Editing a minibinder against a Corallococcus TetR/AcrR family transcriptional regulator

The starting design is a 75-residue helical minibinder that rests its second and fourth helices against a largely helical face of the target, a TetR/AcrR family transcriptional regulator from Corallococcus. All structures and binding changes here come from computer prediction, with nothing measured at the bench.

Target sequence: MVRSSTTPRSRVTSPSEQAGESPRERLVAGLAKAIVELGYARLTIADIVRHAHVSKRTFYEHFEDKDACLLALYAAQSARLLSEIQAAIQHAPPGEMRASIGAAVYLSSLQSRPGLVRTLLVEILHVGPKGFELRRQVMRSFAELMRREFDAAGTGATLSPAIAMALVGGINELILEAVEEDRVDRLSELAGPVAAFVRGLLEARPPAK

Starting binder: SMSEASKKLKRDYEKLKAAGKFNLVTLAQVFGIYLQAKEQGNKELAKMAKKYTKELAKANPEHPNFVKMVMKEIK

Below, residues numbered up to 75 are the binder's, and higher numbers are the target's. Helix 2 runs from target Glu84 and Val105 to the loop holding His91 and Pro93. Helix 4 covers Met97, Ile101 and Ala104 and reaches Ser188. Each variant is built on, and compared with, the current lead, initially this design.

The first variant combines p.Leu35Glu and p.Gln36Phe. Both original residues touch target Pro93, and Leu35 also meets Met97. Predicted binding is sharply reduced, and no reliable bound arrangement emerges. A carboxylate on that nonpolar patch is a plausible cause, though the two edits cannot be separated.

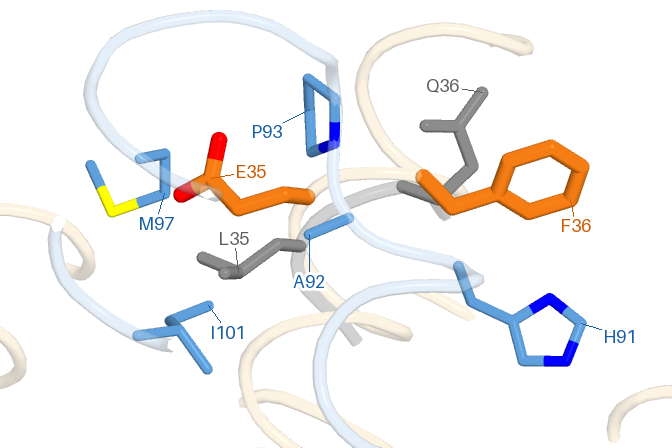
The p.Leu35Glu and p.Gln36Phe edits near Pro93 and Met97, with old side chains gray, new ones orange and target residues blue. Here and below, any dashes link polar atoms that lie close in one sampled model; the text follows the consensus of the predictions, so the two can differ.

Next come p.Lys21Glu, at a loop residue with no lasting target contact, and p.Asn65Asp, at one that hydrogen-bonds to Ser188. Predicted binding is improved, and this becomes the current lead. Asp65 keeps the bond and Glu21 stays off the target, so the contacts do not explain the gain.

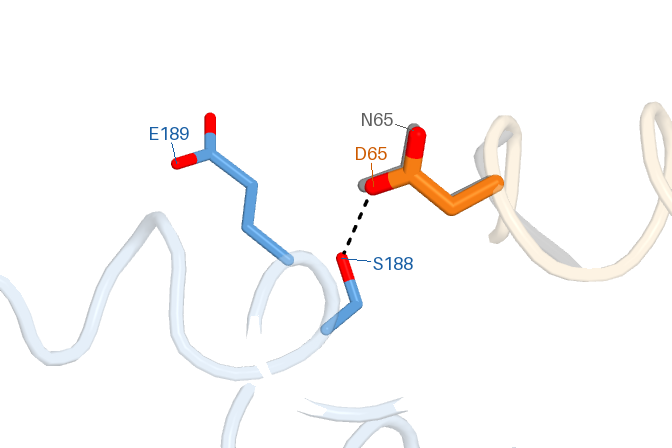
The p.Asn65Asp edit beside target Ser188 and Glu189.

Variant 3 brings together p.Leu35Val and p.Gln36Phe, both over Pro93, with p.Asp65Leu at the Ser188 hydrogen bond. It is predicted to destabilize the complex greatly. Val35 and Phe36 keep the old partners, while Leu65 lies against Ser188 and Glu189 but cannot bond to them. That loss may contribute.

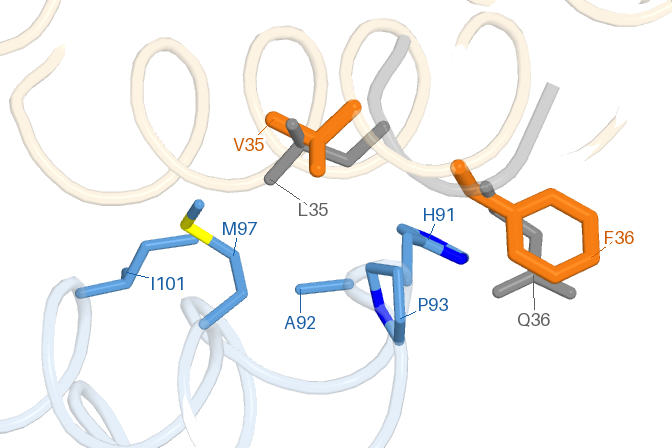
The p.Leu35Val and p.Gln36Phe edits near target Pro93 and Met97.

On its own, p.Phe31Leu replaces a ring that rests on target Met97 and Ile101. Predicted binding is much reduced. Leu31 reaches only Ile101, and binder His63, Phe66 and Met69 each lose a partner. In this setting, the ring seems to help seat its neighbors.

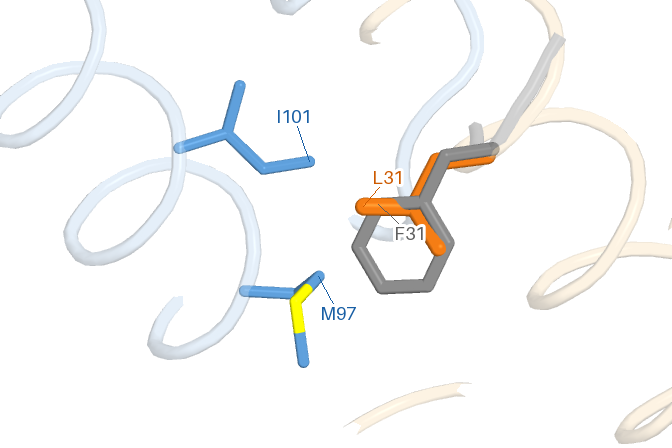
The p.Phe31Leu edit beside target Met97 and Ile101.

The fifth variant has p.Leu35Lys over Pro93 and Met97, p.Glu39Gln at another Pro93 contact, and p.His63Asn where the binder meets Ser108. The set is predicted to destabilize the complex severely, leaving the binder's placement uncertain. Charge at position 35 is again a suspect, but is not tested alone.

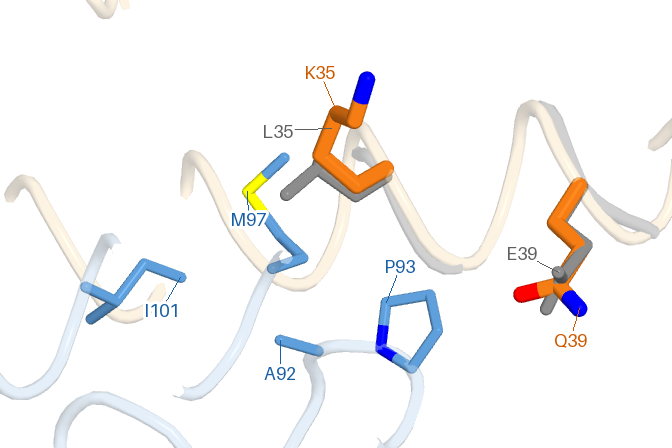
The p.Leu35Lys and p.Glu39Gln edits near target Pro93 and Met97.

With p.Ala28Gly, the binder gives up a methyl group that sits on target Ala88. Predicted binding is reduced. Gly28 only grazes Ala88 and Ile101, and some helix 4 packing disappears. The methyl probably fills a small space, and glycine also tends to loosen helices.

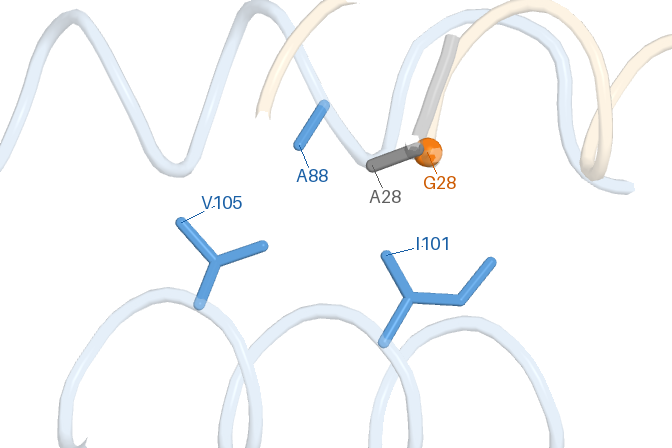
The p.Ala28Gly edit among target Ala88, Ile101 and Val105.

The edit p.Phe66Tyr adds a hydroxyl to the ring lying on target Ile101, Ala104 and Val105. Predicted binding is drastically reduced, with no dependable docking. These nonpolar side chains offer a hydroxyl no hydrogen-bond partner, which likely makes it costly to bury.

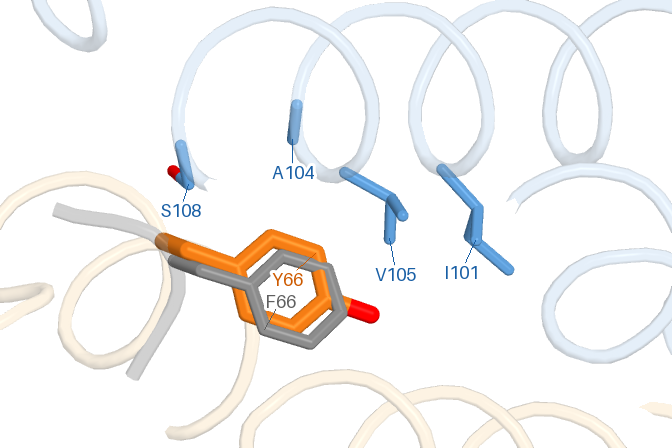
The p.Phe66Tyr edit against target Ile101, Ala104 and Val105.

Nearby, p.Met69Glu changes a residue that touches Ser100 and Ile101 in the current lead. This is predicted to destabilize the complex strongly. Glu69 finds no stable contact, and binder Val25, Phe66 and Glu73 lose packing too. A charged group presumably prefers water to the surface methionine covered.

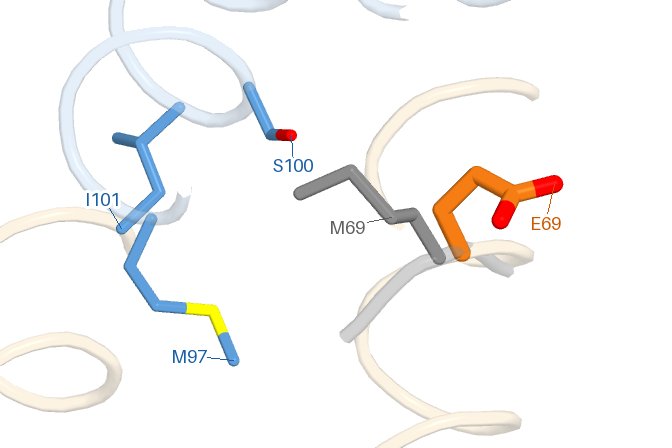
The p.Met69Glu edit near target Ser100 and Ile101.

Variant 9 pairs p.Ala28Leu, facing Ala88, with p.Leu35Met, facing Pro93 and Met97. Predicted binding is heavily reduced, and the binder has no well-defined position. Methionine is a mild substitute for leucine, so crowding at 28 looks the likelier cause, though this is unproven.

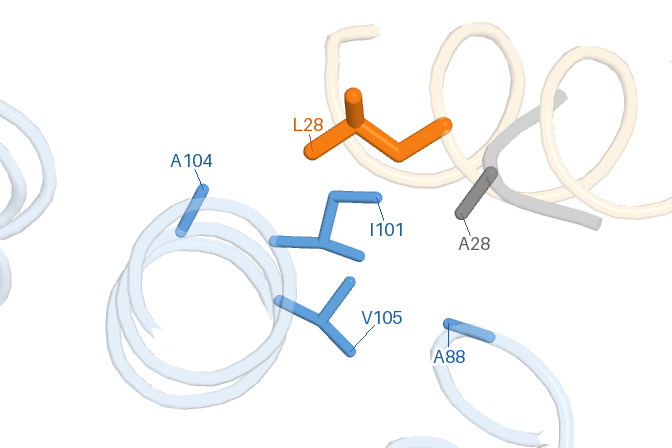
The p.Ala28Leu edit near target Ala88, Ile101 and Val105.

Along helix 2, p.Leu24Arg, p.Ile33Leu and p.Glu39Asp alter the residues touching Val105 and Ser108, His91, and Pro93, respectively. Predicted binding is greatly reduced. Arg24 forms a salt bridge with Glu84 and hydrogen bonds to Ser108 and Ser109, but leaves Val105 and approaches the like-charged Arg113. Leu33 stays on His91, while Asp39 hardly reaches Pro93. The new polar bonds apparently do not repay the lost packing and possible repulsion.

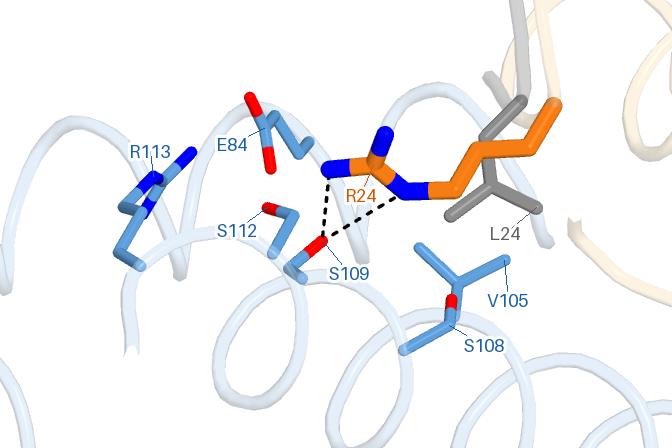
The p.Leu24Arg edit among target Glu84, Ser108, Ser109 and Arg113.

Variant 11 joins p.Phe31Leu, at the ring on Met97 and Ile101, to p.Gln36Leu, on Pro93. The pair is predicted to destabilize the complex substantially. Leu36 holds Pro93, but Leu31 again misses Met97, and binder Leu24, Val25 and Phe66 shed contacts. The edit at 31 could account for this by itself.

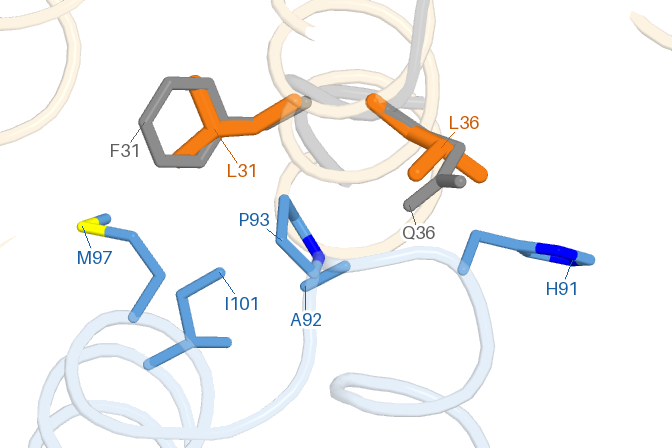
The p.Gln36Leu and p.Phe31Leu edits near target Pro93, Met97 and Ile101.

Both p.Leu24Trp and p.Ala28Thr add bulk, the first against Val105 and Ser108, the second against Ala88. Predicted binding is far weaker, and no convincing complex forms. Either side chain might hold the helices apart.

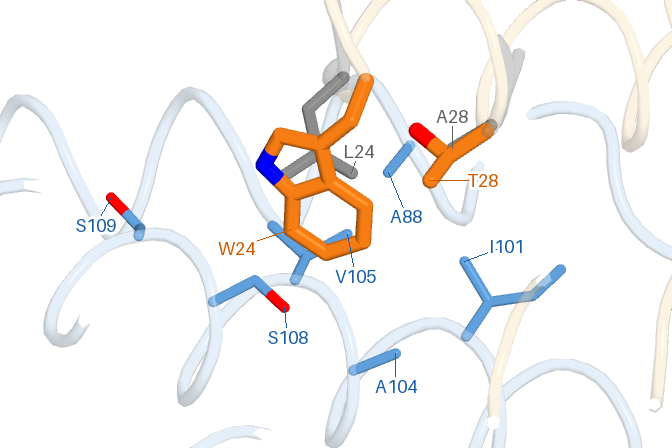
The p.Leu24Trp and p.Ala28Thr edits near target Ala88, Val105 and Ser108.

Variant 13 combines p.Phe31Leu, over Met97 and Ile101, with p.Pro64Lys, which has no regular target partner, and p.Glu73Met, on Met97. It is predicted to stabilize the complex and takes over as the current lead. Leu31 touches Ile101, Lys64 stays clear, and Met73 brushes Met97 and Ile101. Binder Asp12 gains His91, while Phe66 loses Ile101. Since p.Phe31Leu fared badly alone, its companions seem to compensate, perhaps by removing a charge from a nonpolar patch or changing how helix 4 begins.

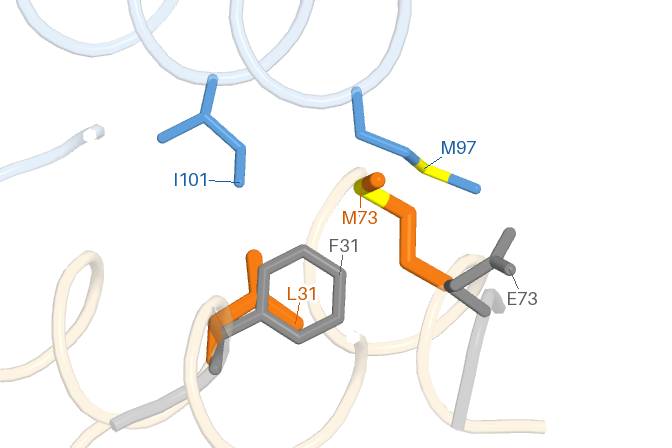
The p.Phe31Leu and p.Glu73Met edits beside target Met97 and Ile101.

The single edit p.Glu39Lys reverses the charge of a residue lying on Pro93. Predicted binding is improved, so this is now the current lead. Lys39 still touches Pro93. Farther away, binder Glu62 meets Ser112, and His63 and Asp65 hydrogen-bond to Ser108 and Gln111, while Leu24, Leu31 and Leu35 each lose a contact. The binder appears to shift, though the local contacts do not show why.

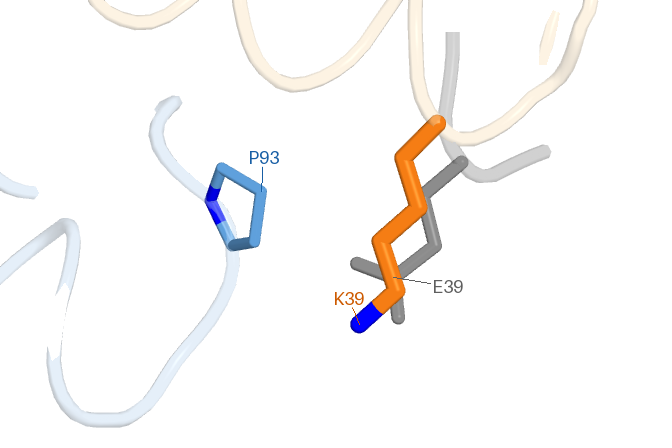
The p.Glu39Lys edit beside target Pro93.

In p.Val25Phe, a ring replaces the small side chain on target Glu84 and Ala87. This is predicted to destabilize the complex. Phe25 reaches Leu81, Glu84 and Val105, but binder Gln29 loses its hydrogen bond to the Ala87 backbone and its contact with His91. The extra bulk probably nudges helix 2 out of place.

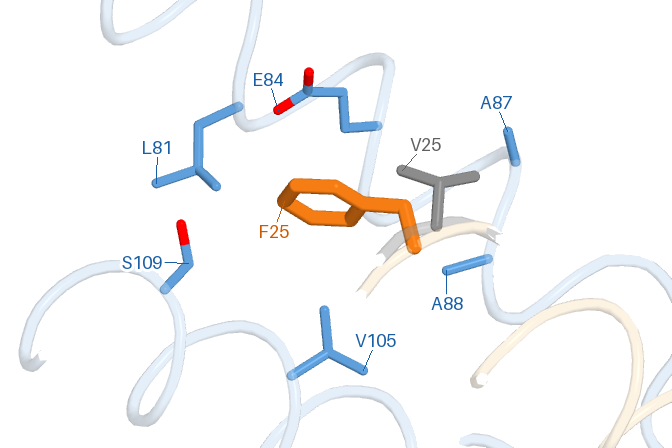
The p.Val25Phe edit among target Leu81, Glu84, Ala87 and Val105.

Variant 16 carries p.Leu9Ala and p.Asp12Ser, at residues that graze and hydrogen-bond to His91, respectively, plus p.Phe66Tyr over Ala104 and Val105. Predicted binding is steeply reduced. Ala9 loses touch, Ser12 scarcely reaches His91, and the His63 bond to Ser108 goes. Tyr66 keeps the ring's contacts, but its hydroxyl may again be a burden alongside the losses at His91.

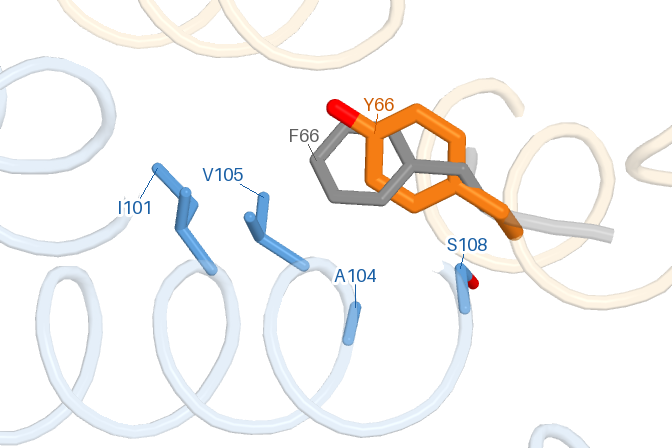
The p.Phe66Tyr edit near target Ala104, Val105 and Ser108.

Then p.Asp12Asn changes the His91 hydrogen-bond partner, and p.Leu35Tyr the residue on Met97. Here predicted binding is reduced. Tyr35 adds contact with Pro93, but Asn12 touches His91 without bonding, and the binder's bonds to Ser108 and Gln111 vanish. Those losses seem to outweigh the added packing, whichever edit causes them.

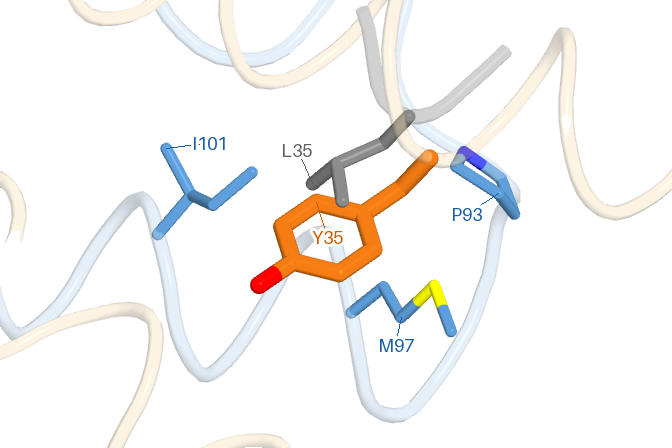
The p.Leu35Tyr edit near target Pro93 and Met97.

With p.Gln29Lys, the change falls on a residue that bonds to the Ala87 backbone and lies along Ala87, Ala88 and His91. Predicted binding is essentially unchanged, and the current lead stands. Lys29 keeps the packing without the bond, suggesting that a long side chain matters more here than that bond does.

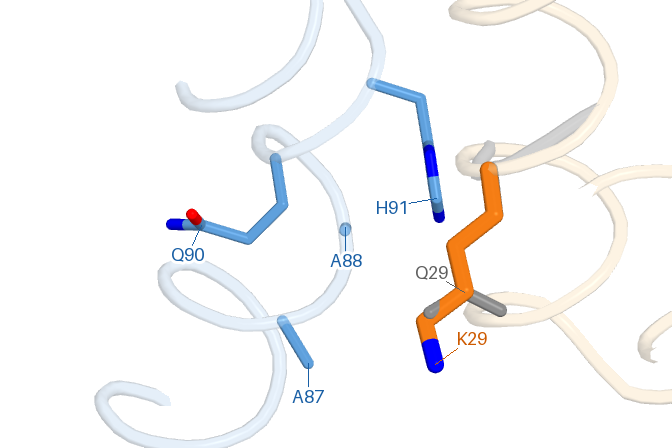
The p.Gln29Lys edit beside target Ala87, Ala88 and His91.

The best design overall is variant 14, carrying p.Lys21Glu, p.Phe31Leu, p.Glu39Lys, p.Pro64Lys, p.Asn65Asp and p.Glu73Met. Its interface is modelled with confidence, and its predicted binding is greatly improved over the start.

Final binder: SMSEASKKLKRDYEKLKAAGEFNLVTLAQVLGIYLQAKKQGNKELAKMAKKYTKELAKANPEHKDFVKMVMKMIK

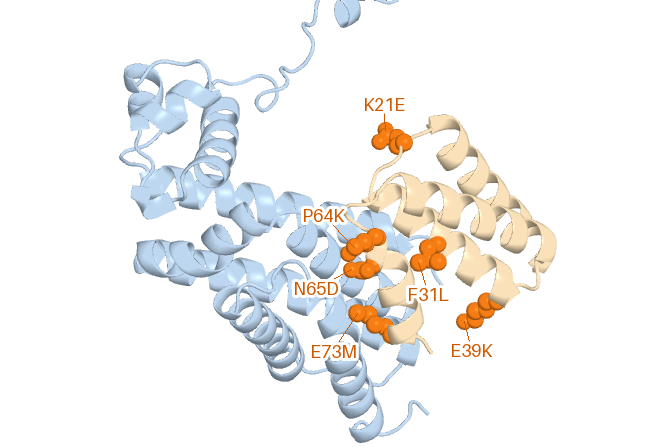
The whole final complex, with the target pale blue, the binder pale orange and side chains that differ from the start as orange spheres.

For this target, the predictions favor a close-fitting nonpolar center: binder Leu24 on Val105, compact Val25 and Ala28 on Ala87 and Ala88, Leu35 on Met97, Phe66 on Ala104 and Val105, and an uncharged, flexible Met69 beside them. Position 31 depends on context, with leucine succeeding only alongside Lys64 and Met73, the latter finally lying against Ser100, Ala103, Ala191 and Ala195.

At the rim, they favor lysine at 39, a long side chain at 29, and hydrogen bonds from Asp12 to His91, His63 to Ser108, and Asp65 to Gln111 and Ser188. They disfavor charge at 69, tyrosine at 66, glycine at 28 and a ring at 25. Charge at 35 and extra bulk at 24 or 28 also look unfavorable, though those were tried only in combination.